Q: The target is an Lrp/AsnC family transcriptional regulator: MDEILEILEKDARITAQEIAKLTKKDVASVKKKIKKFEKEGIILRYKTVINEQLIETQNKKIRALIEVNVLPQKNLGFDYIAERIYKFPEVTSCYLVSGTYDLLIVVEGRDMQTISNFIAEKLSPLEHVRGTVTHFLLKKYKEDNVILKYRDENKRIAISY

The starting minibinder is: MSLMEKLVKKGVYVYNPKSDVAVYAYMHKGRLIVQIIRYEEEGATDRAFVLENPTEEKLFEALRKVLSEEDIEELREAASQ

Computed backbone of the complex, before any changes:
């Protein structure tokens, strides 16, 4: 993978000037490569990893990991049903996986009932969906190679028995 | 009204407070969609399956694989209302 892409993947706010220093290249060359990557669709988006545990908000979302089994169809492929699924705005990730189920999706909602309603009313009725198993995400420890550390407010204090 | 008649017309929702299990089932374009939610102190599990060309017998055969007899009896009682 290109060195510029590796640097940007670790720090999306890094400047082309800083990249040029790290790579021993001129700034104009770095800027040109980044623009090319964006134009060619190699860079799709810059994103921020947020430790949501440290944020007070009224609109906290919960997430679920959903295993999806689909009905095998003659030459239909998984791309057709995956597209039907990932077009739902509730679905933030959709993966074709190996193993005992076909797709793994990540869904967001305001609460467990909202996600269960999505499963019952939008996901399960799709013609090729045969079944789902949902795992509600309780805590994120690491995401996108970032450890989601909790404050040390509860660091080992001797408490009653 | 029979369970299958309720499922065709509007669906069935049953909650068993002893086990904290909810079952929702309804018909959609000839397919029976069944969703089972087991609530826990932290979180829940949610499992759904779809039965083609469903009958009451097929439904309960499938439910026995994932529900206790007590949960199934609650569903039968709700269907008899």
């Amino acid at each position: 993978m290109d060195e510029i892409l590796e640097i940007l993947e670790k720090d999306a706010r890094i400047t082309a000037q800083e990249i040029a220093k790290l790579t021993k290249k001129d700034v104009a060359s770095v800027k040109k490569k980044i623009k090319k990557f964006e134009k060619e669709g190699i860079i799709l988006r810059y994103k921020t990893v947020i430790n949501e545990q440290l944020i007070e908000t009224q609109n906290k979302k919960i997430r679920a990991l959903i295993e999806v089994n689909v009905l095998p169809q003659k030459n239909l492929g998984f791309d057709y049903i995956a597209e039907r699924i990932y077009k739902f705005p509730e679905v933030t990730s959709c993966y074709l996986v190996s193993g005992t189920y076909d797709l793994l999706i990540v869904v967001e909602g305001r609460d467990m009932q909202t996600i269960s309603n999505f499963i019952a009313e939008k996901l399960s009725p799709l013609e090729h969906v045969r079944g789902t198993v949902t795992h509600f995400l309780l805590k994120k420890y690491k995401e996108d190679n970032v450890i989601l550390k909790y404050r040390d407010e509860n660091k080992r204090i001797a408490i009653s028995y | 009204m029979s369970l299958m008649e309720k499922l065709v017309k509007k669906g069935v929702y049953v909650y068993n407070p002893k086990s904290d299990v909810a079952v929702y089932a309804y018909m959609h374009k000839g397919r029976l969609i069944v969703q089972i939610i087991r609530y826990e102190e932290e979180g829940a599990t949610d499992r759904a399956f779809v039965l083609e060309n469903p009958t009451e017998e097929k439904l309960f055969e499938a439910l026995r694989k994932v529900l206790s007899e007590e949960d199934i009896e609650e569903l039968r009682e709700a269907a008899s209302q």

A: All structures and binding effects here are predictions, not measurements, and may be mistaken.

Q: What do the binder replacements Glu42 to Trp and Ala44 to Asp do?

A: This candidate is predicted to bind far more weakly, with no reliable placement. Loop residue Glu42 grazes target Leu138, while Ala44 in strand 4 rests against target Phe136. A charge beside that ring may be costly, as may tryptophan's bulk. The start remains the template, the design each candidate builds on.

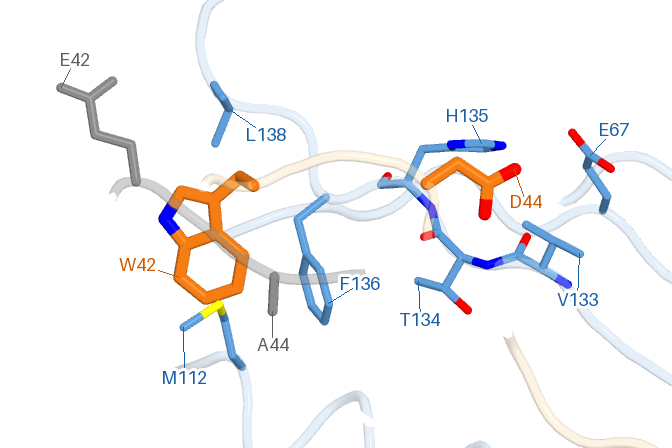
Ala44 to Asp and Glu42 to Trp overlaid on the template near target Phe136 and Leu138, with old side chains gray, new ones orange and target residues blue. In every panel, a dashed line is a polar contact in that particular model; the discussion ignores those that don't recur across predictions.

Q: What about Ile33 to Thr with Val50 to Phe?

A: Predicted binding is much weaker, and the arrangement uncertain. Ile33 in strand 3 lies against target Ser124 and Pro125, and Val50 in strand 4 pairs backbones with target Arg130. Threonine may sacrifice nonpolar contact, or phenylalanine may crowd the pairing.

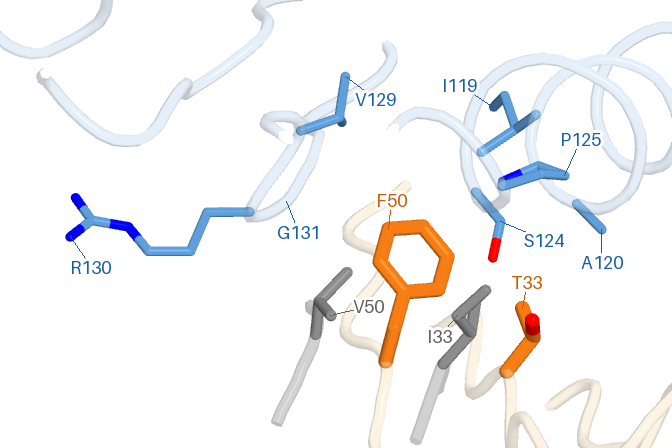
Val50 to Phe and Ile33 to Thr near target Ser124, Pro125 and Arg130.

Q: And Ala44 to Thr with Ala48 to Asn?

A: The candidate is expected to bind far more weakly and has no dependable orientation. Ala48 in strand 4 bonds backbone to backbone with target Thr132. Larger, polar side chains may fit poorly there or beside target Phe136.

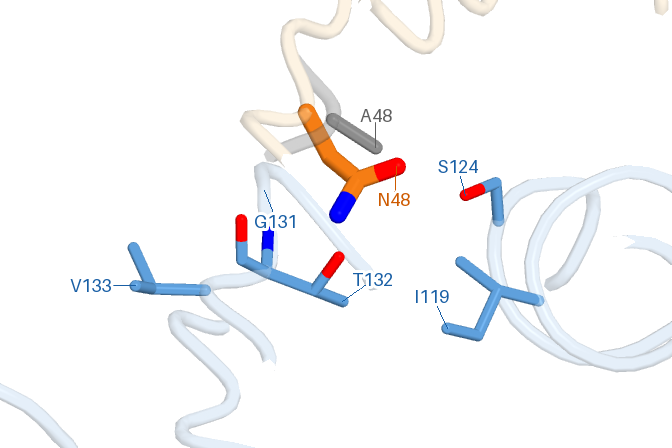
Ala48 to Asn overlaid on the template near target Ile119 and Thr132.

Q: How does Gln35 to Ser fare?

A: This replacement alone makes predicted binding far weaker. From strand 3, Gln35 hydrogen-bonds to the backbone of target Ser116 and touches target Ala120. The new contacts are uncertain, but serine is probably too short to reach.

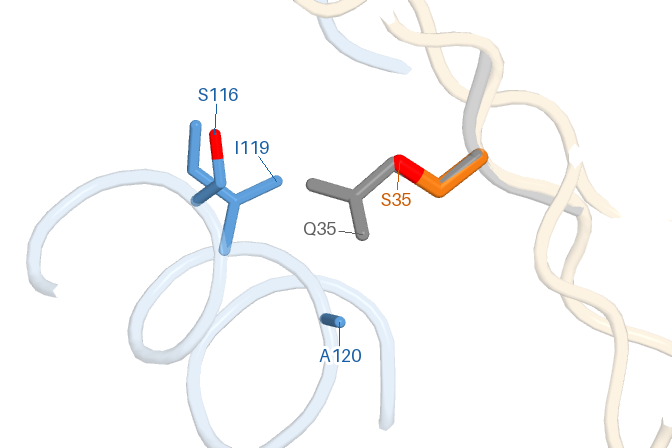
Gln35 to Ser overlaid on the template near target Ser116 and Ala120.

Q: What follows from Arg31 to Phe and Phe49 to Glu?

A: The binder is predicted to bind much more weakly, without a clear placement. Arg31 in strand 3 hydrogen-bonds to the target loop's backbone at Pro125, Leu126, Glu127 and Val129, which a phenyl ring cannot do. Phe49 in strand 4 only brushes target Arg130 and Gly131, though a charge there could also matter.

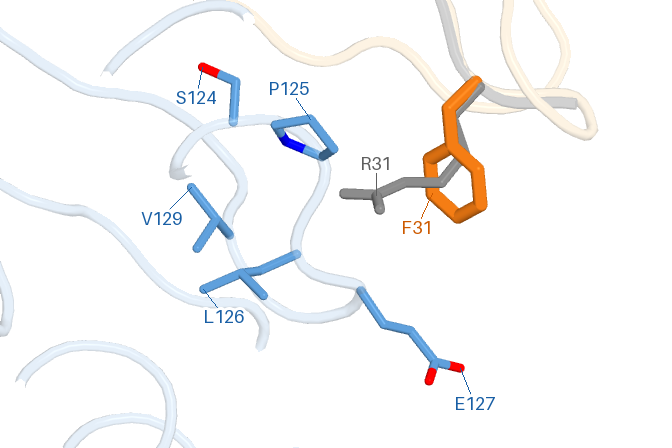
Arg31 to Phe overlaid on the template near target Pro125, Leu126 and Glu127.

Q: And Phe60 to Leu with Asp71 to Glu?

A: This candidate is predicted to bind more tightly and becomes the template. Neither position, in helices 2 and 3, steadily touches the target before or after. Binder Val50 gains contact with target Val129, while binder Arg31 loses its bond to that residue. The contacts don't clearly explain the gain.

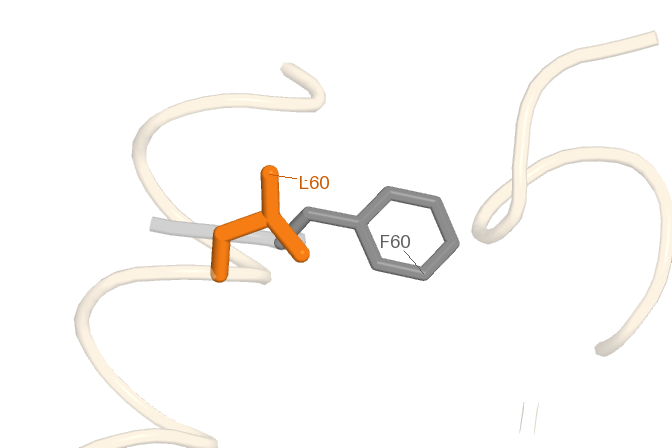
Phe60 to Leu, with no target residue close enough to draw.

Q: What about Tyr26 to Met with Ala48 to Val?

A: Modelled binding is far weaker, with no trustworthy arrangement. Methionine lacks the hydroxyl of Tyr26, which reaches from strand 2 to hydrogen-bond with the backbone of target Ala120. Branched valine may also disturb the pairing with target Thr132.

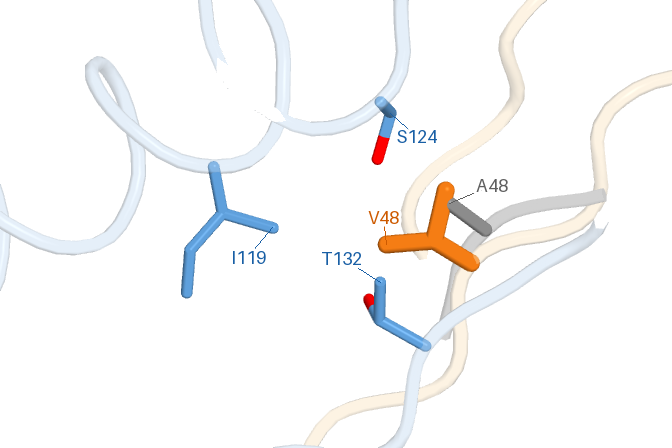
Ala48 to Val near target Ile119, Ser124 and Thr132.

Q: How about Tyr13 to Asn with Tyr26 to Ser?

A: Tighter binding is predicted, so both enter the template. Loop residue Tyr13 skims target Gln113, Ser116 and Ala120, whereas asparagine skims only Gln113. Ser26 has no steady contact, losing the bond to target Ala120, and binder Gln35 stops touching that alanine. These losses don't explain the improvement, but they suggest Val48 is the previous candidate's greater problem.

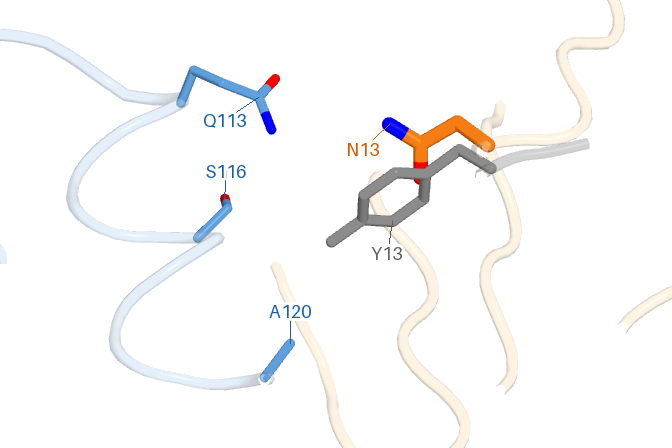
Tyr13 to Asn near target Gln113, Ser116 and Ala120.

Q: What does Val50 to Ala do?

A: The candidate is predicted to bind far more weakly. Alanine keeps the backbone bond and contact with target Arg130 but loses valine's contacts with target Ser124 and Val129. Although binder Arg31 regains its bond to Val129, filling this space appears to matter more.

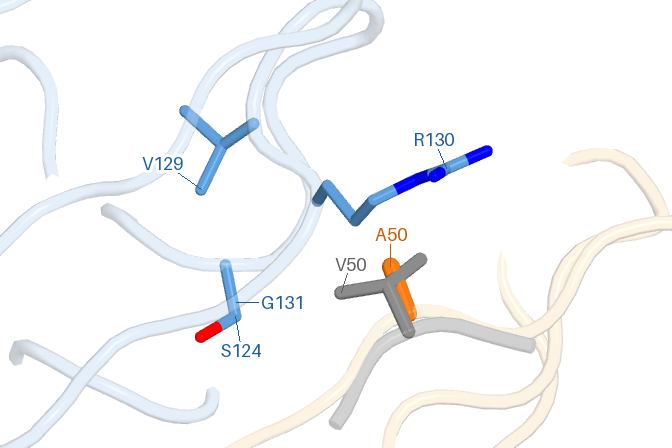
Val50 to Ala near target Ser124, Val129 and Arg130.

Q: And Ile33 to Val with Ala48 to Leu?

A: Expected binding is much weaker, and the placement unresolved. Valine offers less surface to target Ser124 and Pro125, while leucine may overfill the space near target Thr132.

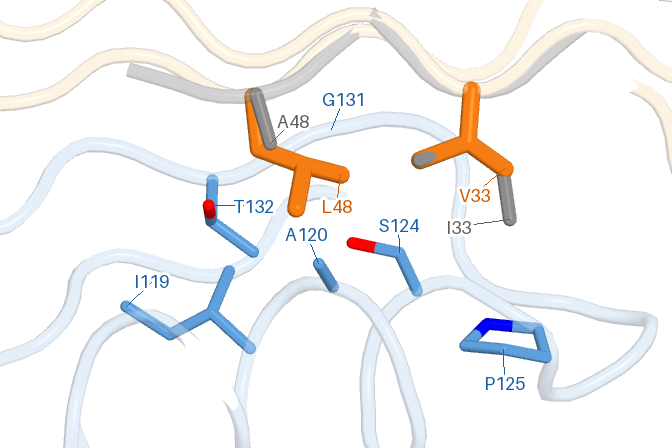
Ala48 to Leu and Ile33 to Val overlaid on the template near target Ser124, Pro125 and Thr132.

Q: What about Ile33 to Phe with Ala48 to Val?

A: It too is predicted to bind far more weakly, with uncertain contacts. Both add bulk, possibly crowding target Pro125 and Thr132. Every candidate enlarging Ala48 fares badly, though each carries another replacement.

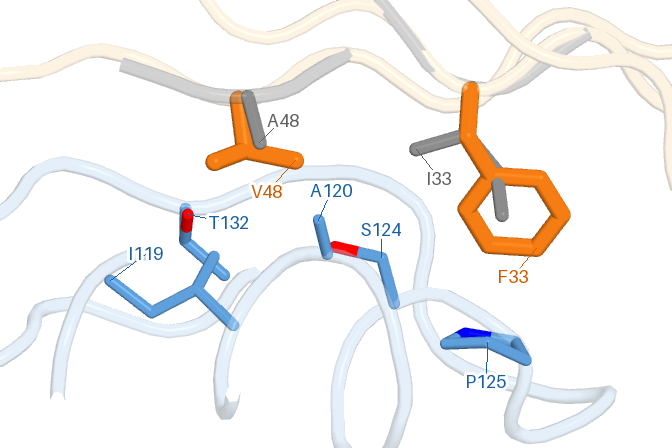
Ile33 to Phe and Ala48 to Val overlaid on the template near target Ile119, Pro125 and Thr132.

Q: How do Tyr39 to Phe and Glu42 to Asn fare?

A: Together they make computed binding far weaker, leaving no reliable orientation. Tyr39 in strand 3 leans on target Met112. Its hydroxyl may matter, or asparagine may alter the binder loop near target Leu138; the contacts don't settle it.

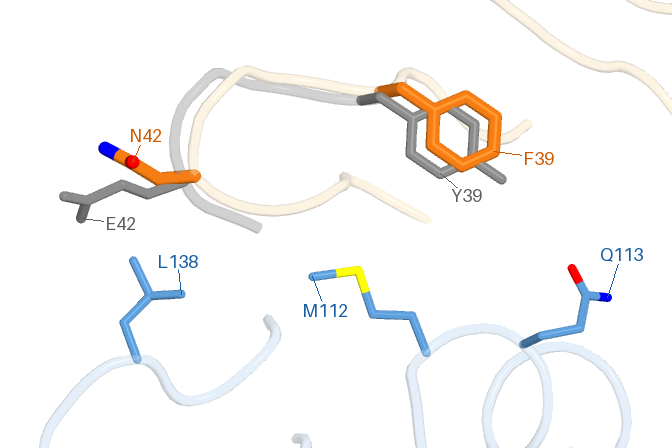
Tyr39 to Phe and Glu42 to Asn near target Met112, Gln113 and Leu138.

Q: And His28 to Trp with Glu42 to Met?

A: Much weaker binding is predicted, without a convincing arrangement. His28 in strand 2 sits against target Pro125, where tryptophan may be too large, but methionine could share the blame.

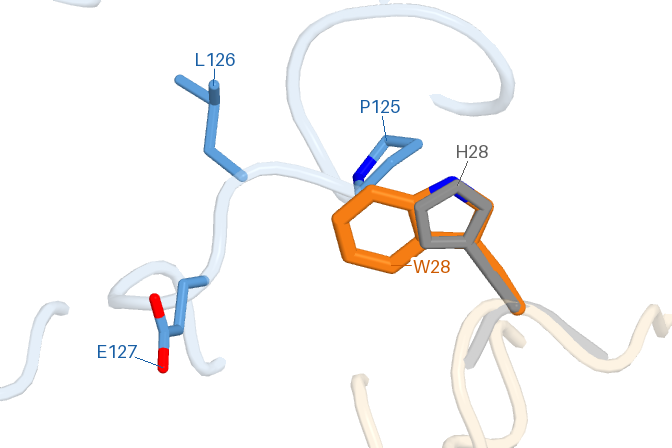
His28 to Trp overlaid on the template near target Pro125, Leu126 and Glu127.

Q: What comes of Glu42 to Val with Arg47 to Asn?

A: Predicted binding is about the same, so the template stays. Val42 meets target Leu138 more fully than glutamate does, and binder Asp46 gains contact with target Ile119. In strand 4, however, Arg47 rests on target Val133, while asparagine only grazes it and Thr132. Gains and losses may cancel.

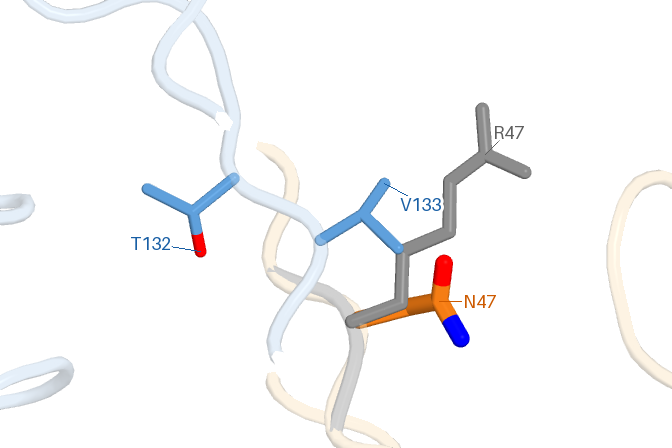
Arg47 to Asn near target Thr132 and Val133.

Q: And Ser26 to Tyr?

A: The candidate is predicted to bind more tightly and becomes the template. Where serine has no steady contact, tyrosine restores the hydrogen bond to the backbone of target Ala120, probably through its longer reach. Binder Tyr24 also gains a hydrogen bond to target Glu121.

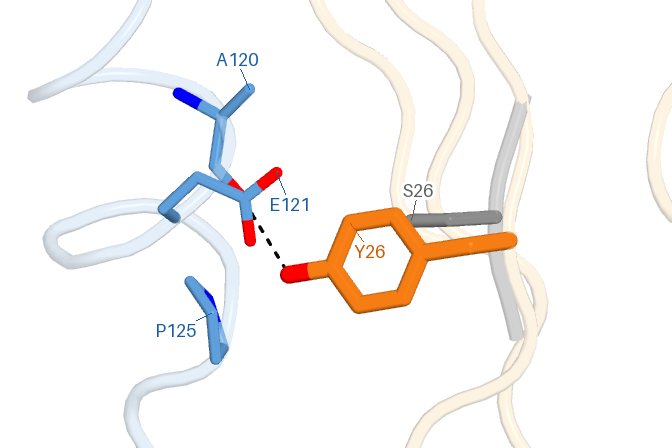
Ser26 to Tyr near target Ala120, Glu121 and Pro125.

Q: Which design ranks best overall?

A: That last candidate, predicted to bind far more tightly than the start: MSLMEKLVKKGVNVYNPKSDVAVYAYMHKGRLIVQIIRYEEEGATDRAFVLENPTEEKLLEALRKVLSEEEIEELREAASQ

It carries Tyr13 to Asn, Phe60 to Leu and Asp71 to Glu. With Tyr26 restored, only Asn13 separates it from the template that introduced Leu60 and Glu71, so that further gain belongs to Asn13.

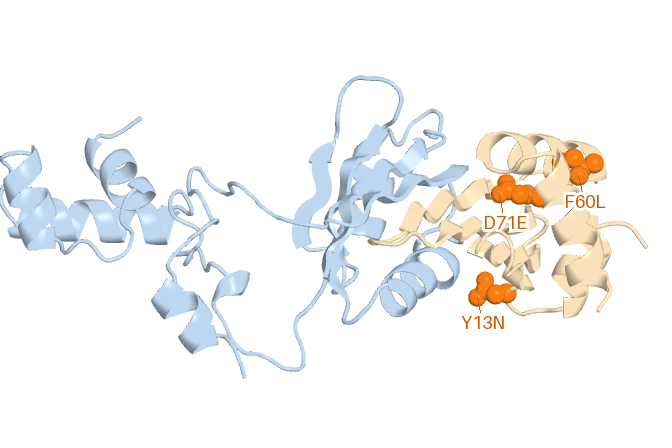
The final complex, with the target pale blue, the binder pale orange and side chains differing from the start as orange spheres.

Q: What does this target want from a binder?

A: The predictions favor a strand whose Asp46, Ala48 and Val50 pair backbones with target Thr134, Thr132 and Arg130. Single replacements support valine's nonpolar bulk at binder position 50, and long hydrogen-bonding side chains, Gln35 and Tyr26, reaching the target helix at Ser116 and Ala120. Asparagine is favored over tyrosine at binder position 13.

Paired replacements suggest, less firmly, keeping binder Arg31 for the target loop's backbone, His28 and Ile33 against target Pro125, and small alanines at 44 and 48. The predictions argue against shortening binder residues 26, 35 or 50 and, more tentatively, against adding bulk or polarity at 44 and 48.